# Fitting a nanobody around an arginine on a DUF2218 protein

An arginine projected from a helix of the target, a DUF2218 domain-containing protein from Donghicola, and all three binding loops of the starting nanobody met around it. Nearby lay more positively charged side chains, a hydrophobic patch and a loop with exposed backbone.

Target sequence: MKTFTIFRTDNASRYLQQLCKHFQHKTEVVFTATEGRCVFDVATAQMIAGDDLLKVTIEAEDAAGLERGQNVIWKHLERFAFRESLPAPDWQIV

Starting nanobody: QVQLQESGGGLVQAGGSLRLSCAASGRIDSDYVMGWFRQAPGKEREFVATVDWDYGSTVYADFVKGRFTLSRDNAKNMVYLQMNSLKPEDTAVYYCGAFDALNPKSASNKDNYWGQGTQVTVSS

Folding the sequences together gives this model.
């Protein structure tokens, strides 16, 4: 099962790197300034940062892992993006 | 720092129900979820279920889906495990805990927080 969302922000690379640096102490993470992949027990998160967007893709084996991955990634991004009020994600099926 | 206290364990006949409660003291970090593991005699601790504190998403072990329901009450800092259709193989010590939100299934994670455990015994 696979969903994605796009956040419009000029800080996409900064948020991608903050997320990946946060999770690299907990799980398998590979990232650059523009691409990231985090592998968890319940889900895999992939991120792509452009100049004005951050695309986040969550993949899981079941709906419960998908929802957990979506919610946990969003709550961390929301915290990192405290200087701007990003709208809550609208996750779309791939 | 979070501290955890279980209650609600006991003896029940097969087919019966129990509701376990877990009180958390302190703030649960956004990197953690609350939930339950169990340990039967002579076996290792096994994952039962976790719930996300902020959004309520719940991850269950396959063996308990449809019989157990995990819920939370954020105002009371409480997590509840409603266990229905209990079987003798559910006999175990049930441990409340705070576990990594995205890697909750490993009992050996050194960052896990554990309660003292509550005994559930299901008689045939």
């Amino acid at each position: 099962m696979k969903t994605f969302t796009i956040f419009r922000t000029d800080n996409a690379s900064r948020y991608l790197q903050q997320l990946c640096k946060h999770f690299q102490h907990k799980t398998e993470v590979v990232f650059t300034a523009t691409e990231g992949r985090c592998v968890f027990d319940v889900a895999t998160a992939q991120m792509i940062a452009g100049d004005d967007l951050l695309k986040v893709t969550i993949e899981a084996e079941d709906a419960a892992g998908l929802e957990r991955g979506q919610n946990v990634i969003w709550k961390h991004l929301e915290r990192f993006a405290f200087r701007e009020s990003l709208p809550a994600p609208d996750w779309q099926i791939v | 720092q979070v501290q955890l206290q279980e209650s609600g364990g006991g003896l029940v006949q097969a087919g019966g129900s129990l509701r376990l409660s877990c009180a958390a003291s302190g703030r649960i970090d956004s990197d953690y979820v609350m939930g339950w593991f169990r340990q039967a005699p002579g076996k290792e601790r096994e994952f039962v279920a976790t719930v996300d504190w902020d959004y309520g998403s719940t991850v269950y072990a396959d063996f308990v889906k449809g019989r157990f329901t995990l819920s939370r009450d954020n105002a009371k800092n409480m997590v509840y495990l409603q266990m229905n259709s209990l079987k003798p193989e559910d006999t175990a010590v049930y441990y409340c805990g705070a576990f990594d939100a995205l890697n909750p299934k490993s009992a050996s994670n050194k960052d896990n927080y554990w309660g003292q455990g509550t005994q559930v015994t299901v008689s045939s």

All structures, gains, losses and ties described here were computed rather than measured. Residues are numbered sequentially along each chain, without an antibody numbering scheme. Every mutation was in the nanobody, and each variant was built on and compared with the best design so far, called the baseline.

## The basic side chains

Ser30→Thr/Thr50→Glu was predicted to come out behind the baseline. In the binder's CDR1 loop, Ser30 had hydrogen-bonded to target Arg79, while Thr50 in CDR2 had done so with the central arginine, target Arg68. Glutamate might seem a natural partner for arginine, but its longer side chain may not have fitted. The variant had no reliable modelled pose, and neither mutation could be singled out.

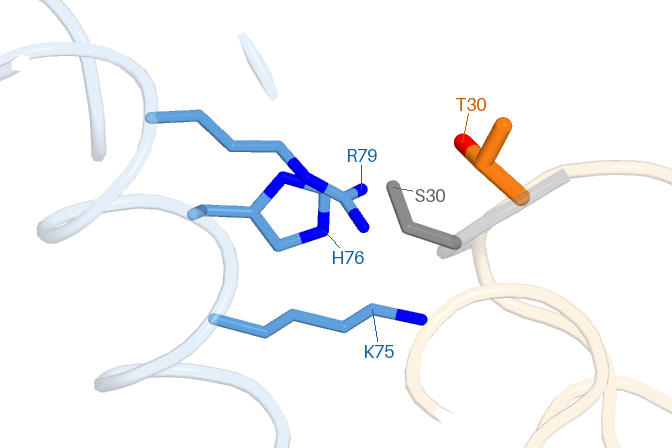
Ser30→Thr is shown near target Lys75, His76 and Arg79, with the old side chain gray, the new one orange and target residues blue. The close-ups each come from a single predicted structure, whose polar contacts are dashed; the discussion ignores those that don't recur across predictions.

Introduced into CDR3, Asp100→Tyr was a large setback for predicted binding. The aspartate had formed a salt bridge with target Lys26. Tyrosine removed the charge and added a bulky ring, either of which could explain why no convincing complex emerged.

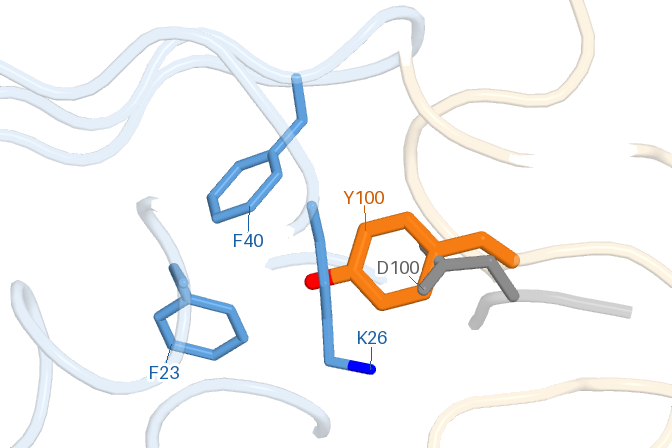
Asp100→Tyr is shown with target Phe23, Lys26 and Phe40.

## The hydrophobic patch and its neighboring loop

Ser57→Gly/Leu102→Tyr strongly destabilized the modelled complex. Ser57 in CDR2 had rested against target Glu67 and hydrogen-bonded to Arg68. Leu102 in CDR3 had nestled among target Phe23, Phe40, Val42, Arg68 and Val72, its backbone pairing with that of Asp41 and Val42. The new arrangement was uncertain: tyrosine may have been too large for the patch, and glycine may have loosened CDR2.

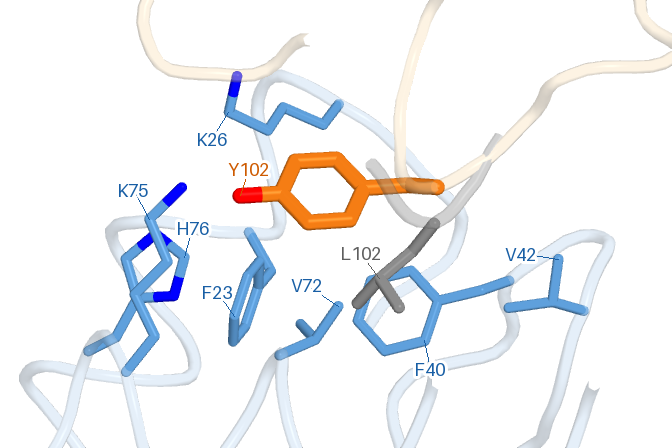
Leu102→Tyr is shown among target residues including Phe23, Phe40, Val42 and Val72.

Val51→Glu/Lys105→Phe was expected to finish far behind the baseline. Binder Val51, in CDR2, had only grazed target Arg68, and Lys105, in CDR3, had made similarly faint contact with target Asp41. These contacts did not explain so large a loss, and the variant could not be placed reliably.

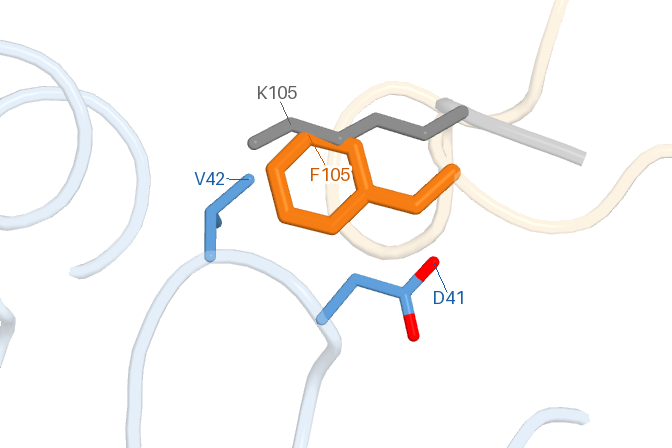
Lys105→Phe is shown beside target Asp41 and Val42.

On its own, Pro104→Val was a setback for predicted binding. This CDR3 proline had lain against target Asp41 and Val42. Valine, whose backbone has the NH group that proline lacks, traded that packing for a backbone hydrogen bond to Asp41. Elsewhere, binder Asp31 gained a salt bridge to target Lys26, while binder Ala101 lost its backbone hydrogen bond to target Arg68. The gains apparently fell short of the lost contacts and, perhaps, the lost rigidity.

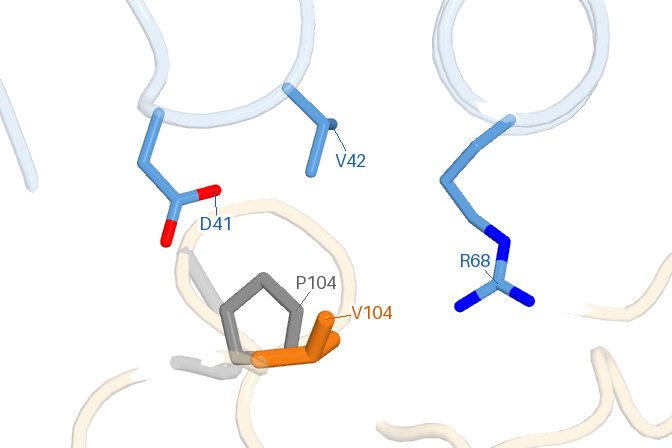
Pro104→Val is shown with target Asp41, Val42 and Arg68.

Ser57→Asp/Leu102→Val strongly stabilized the modelled complex, and both mutations entered the baseline. Where serine had offered hydrogen bonding, binder Asp57 formed a salt bridge with target Arg68 and added a hydrogen bond to Asn71, despite the like charge of target Glu67 nearby. The smaller Val102 stayed against target Phe23 and Phe40 and kept the backbone pairing with Asp41. It picked up Lys26 while letting go of Val42, Arg68 and Val72.

The effects spread to CDR1, where Ser30 and Tyr32 gained backbone hydrogen bonds to target Lys75, and Asp31 gained a salt bridge to target Arg79. Binder Val33 and Ala101 lost contacts with Arg68, and binder Asp54 lost its bridge to Lys75. Pairing a negative charge with the central arginine was a plausible source of the gain, but neither mutation was tried alone.

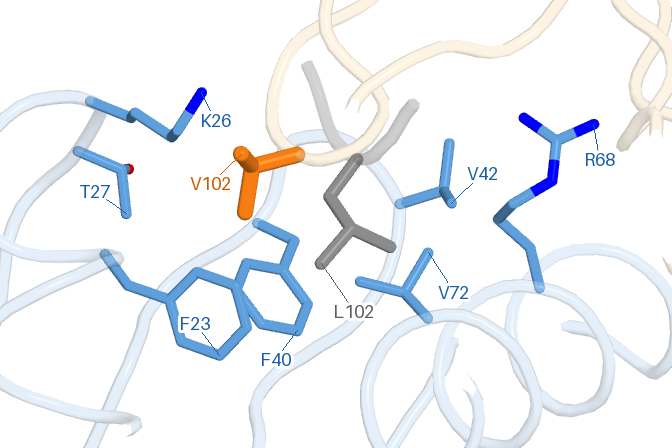
Leu102→Val is shown among target residues including Phe23, Lys26, Phe40 and Val72.

## The binder's aspartates and their surroundings

Tyr32→Thr/Asp57→Asn was predicted to fall far behind the new baseline. Asparagine resembles aspartate in shape but is neutral, so it could not preserve the salt bridge to target Arg68. Binder Tyr32 had made a backbone hydrogen bond to target Lys75, and its ring may also have supported CDR1. With no dependable pose, the share of each mutation remained unclear.

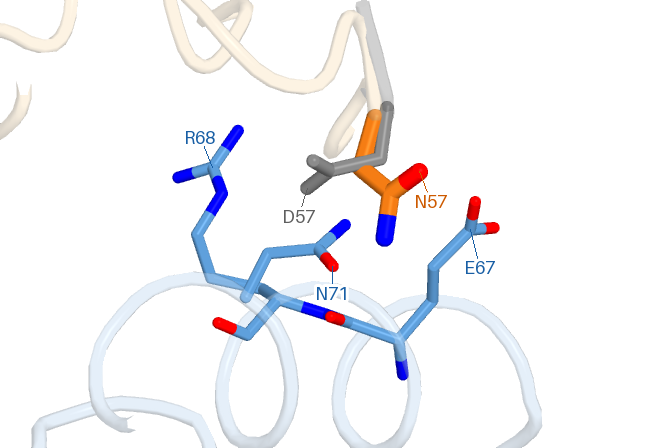
Asp57→Asn is shown near target Glu67, Arg68 and Asn71, with the variant laid onto the earlier design's pose.

In this binder, Asp100→Leu was a major blow to predicted binding. Asp100 had both leaned on target Lys26 and paired with its charge. Leucine left the binding geometry unresolved, as tyrosine had. Because leucine is much closer to aspartate in size, the missing charge looked a likelier cause than bulk alone.

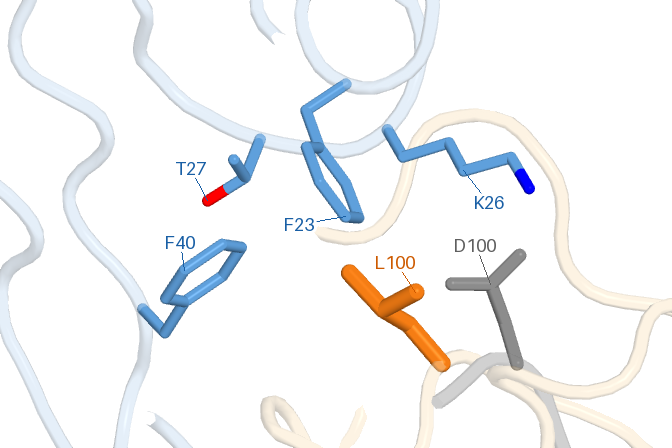
Asp100→Leu is shown with target Phe23, Lys26, Thr27 and Phe40.

Val51→Glu/Asp57→Asn destabilized the computed complex. Binder Asn57 still hydrogen-bonded to target Arg68 and reached the backbone of Ala64, but the salt bridge was gone. Glu51 did not replace it, merely brushing the arginine as valine had. Binder Asp54 regained its bridge to target Lys75, while binder Tyr32 lost its bond to that lysine and Tyr55 its packing against target Trp74. The net charge was unchanged, which suggested that the placement of the acid mattered.

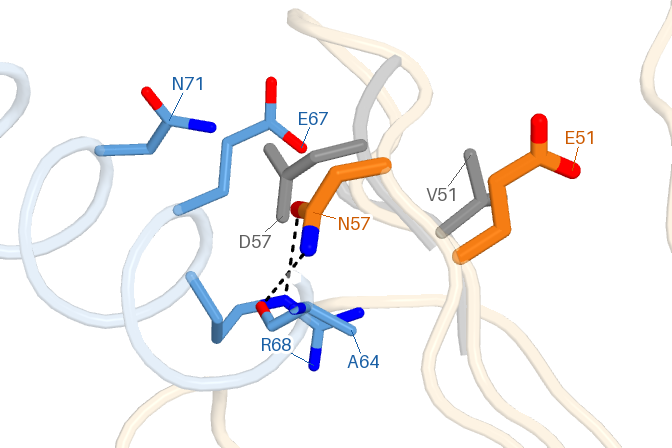
Val51→Glu/Asp57→Asn is shown with target Ala64, Glu67, Arg68 and Asn71.

Asp100→Gln/Lys105→Ile was expected to trail the baseline by a wide margin. Glutamine can form hydrogen bonds, but it could not supply the charge that had paired with target Lys26. Binder Lys105 had by then settled against target Asp41 with a backbone hydrogen bond, so its replacement may also have cost something. No trustworthy pose was found, echoing the earlier changes at position 100.

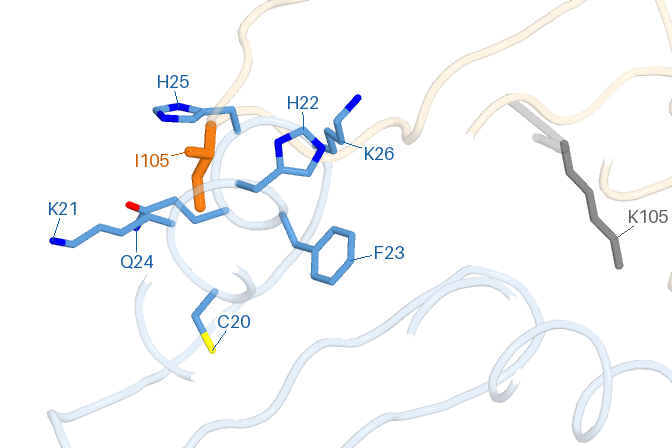
Lys105→Ile is shown with target residues Cys20 through Lys26, with the variant laid onto the earlier design's pose.

Introduced together, Thr50→Glu/Lys105→Tyr was a large setback for modelled binding. The pair put at risk the hydrogen bonds from binder Thr50 to target Arg68, along with the contacts from binder Lys105 to target Asp41, and yielded no clear alternative arrangement. Glutamate at position 50 had now appeared in two losing pairs, hinting that proximity to an arginine was not enough to make an acid useful.

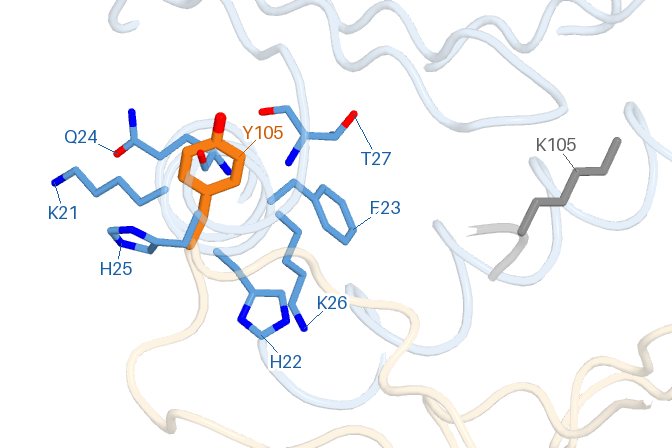
Lys105→Tyr is shown with target residues Lys21 through Thr27, with the variant superimposed on the earlier design's pose.

## The helix face around target Lys75

Asp54→Tyr sharply destabilized the predicted complex. In the baseline, this CDR2 aspartate had only skimmed target Lys75, so direct contacts did not account for the loss, and the variant gave no reliable pose. The acid may have attracted the lysine from a distance, or the ring may have lacked room.

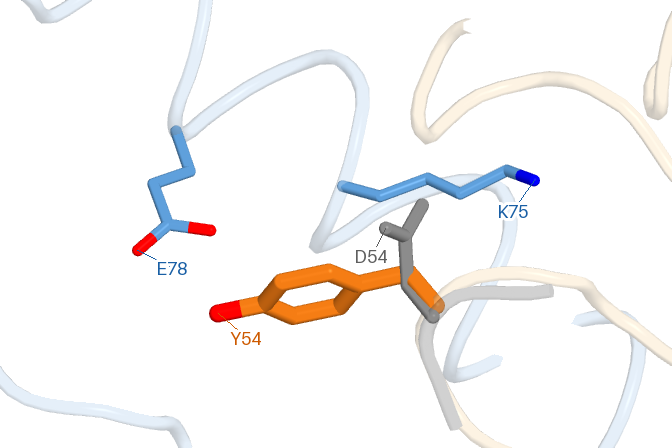
Asp54→Tyr is shown near target Lys75 and Glu78, with the variant laid onto the earlier design's pose.

Ser30→Ile was predicted to come out ahead of the baseline and was carried forward. Isoleucine gave up serine's hydrogen bond to target Arg79, kept the backbone bond to Lys75, and extended its packing from Lys75 to His76 and Arg79. Lysine and arginine carry their charges on hydrocarbon stems, which probably offered a good surface for a nonpolar side chain.

Elsewhere, binder Val33 returned to target Arg68, and binder Asp54 recovered its salt bridge with Lys75. In exchange, binder Asp31 lost its bridge to Arg79, and Tyr32 its backbone bond to Lys75.

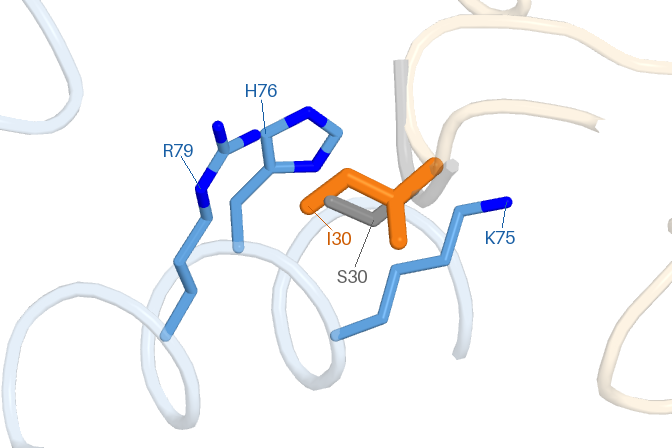
Ser30→Ile is shown with target Lys75, His76 and Arg79.

## CDR1 and CDR3 at the rim

In combination, Ile28→Thr/Pro104→Val was neutral for predicted binding, and the baseline stayed as it was. Neither residue at CDR1 position 28 touched the target consistently. Val104 again swapped packing against target Asp41 for a backbone hydrogen bond. Binder Asp31 gained a salt bridge to target Lys26, but CDR3 residues Val102, Asn103 and Lys105 lost contacts with target Thr27, Lys26 and Asp41, respectively. These changes may have roughly cancelled.

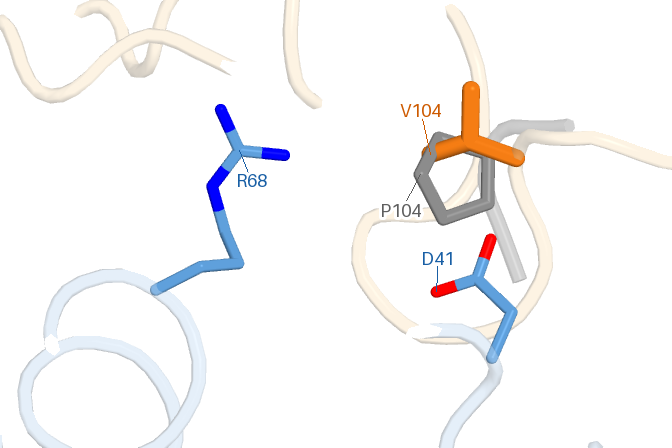
Pro104→Val is shown with target Asp41 and Arg68.

Phe99→Ile/Pro104→Val stabilized the modelled complex and became the baseline. Where proline had rested against target Asp41, Val104 made the backbone hydrogen bond and this time also packed against target Val42. Binder Asp52 gained packing and a salt bridge with target Arg68, and Asp54 settled against target Lys75. Binder Ile30 and Thr50 lost backbone hydrogen bonds, and Val33 left Arg68.

Position 99 in CDR3 had no lasting target contact before or after, so any effect was probably indirect, perhaps through loop shape. Val104 had now appeared in a loss, a tie and a gain, suggesting that its value depended on the surrounding sequence.

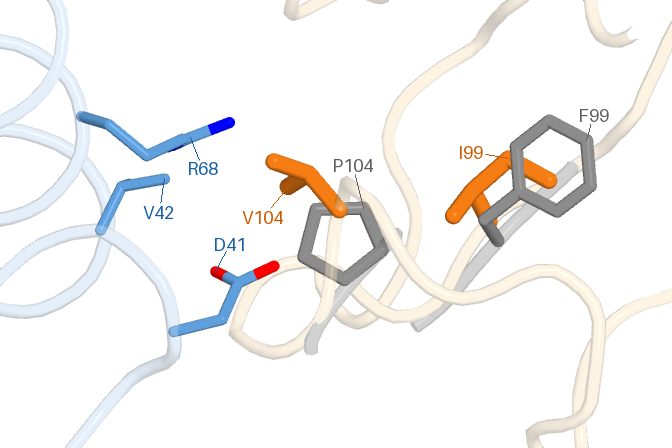
Phe99→Ile/Pro104→Val is shown with target Asp41, Val42 and Arg68.

Tyr32→Trp/Asp100→Trp was expected to land far behind the baseline. Binder Tyr32 no longer had a consistent target contact, but Asp100 still bridged to target Lys26. Removing that charge fitted the earlier losses, although two large rings could also have crowded the loops. No credible pose emerged to separate these explanations.

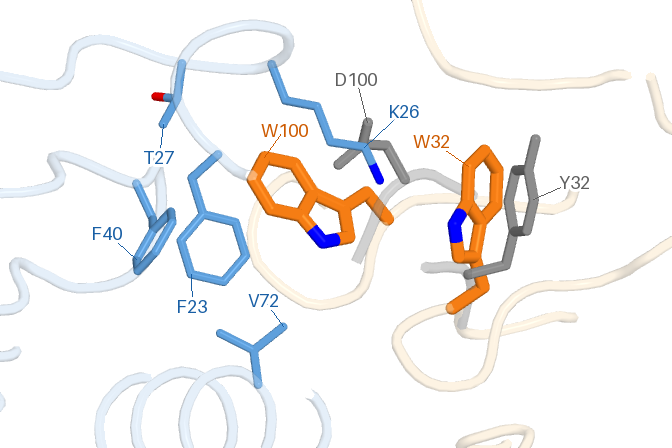
Tyr32→Trp/Asp100→Trp is shown with target Phe23, Lys26, Thr27, Phe40 and Val72.

## The whole interface

The best design carried Ser30→Ile/Ser57→Asp/Phe99→Ile/Leu102→Val/Pro104→Val. It was predicted to bind far better than the starting nanobody, and its interface was modelled with confidence.

Final sequence: QVQLQESGGGLVQAGGSLRLSCAASGRIDIDYVMGWFRQAPGKEREFVATVDWDYGDTVYADFVKGRFTLSRDNAKNMVYLQMNSLKPEDTAVYYCGAIDAVNVKSASNKDNYWGQGTQVTVSS

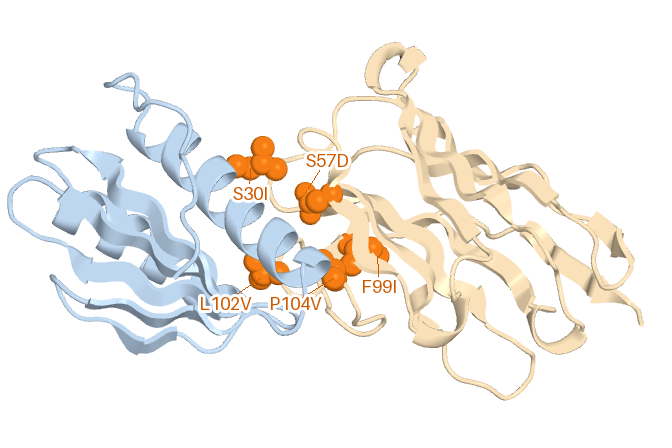
The final complex is shown with the target pale blue, the binder pale orange and the side chains that differ from the start as orange spheres.

Above all, the predictions favored well-placed aspartates facing the target's basic residues. Binder Asp52 and Asp57 paired with target Arg68, Asp52 and Asp54 with Lys75, Asp29 with Arg79, and Asp100 with Lys26. Binder Asp31 added hydrogen bonds to target His22 and His76.

Between those charges, the predictions favored compact, branched nonpolar side chains: binder Ile30 along target Lys75, His76 and Arg79, Val102 against target Phe23, Phe40 and Val72, and, in the company of Ile99, Val104 against target Val42. The ring of binder Tyr55 covered target Asn71, Trp74 and Lys75, while CDR3 positions 102, 104 and 105 held target Asp41 through backbone hydrogen bonds.

The clearest things to avoid were replacing binder Asp100 and putting tyrosine at position 54. On the evidence of paired mutations only, the predictions also disfavored neutralizing Asp57, adding glutamate at 50 or 51, placing tyrosine at 102, and exchanging Lys105 for a hydrophobic or aromatic residue.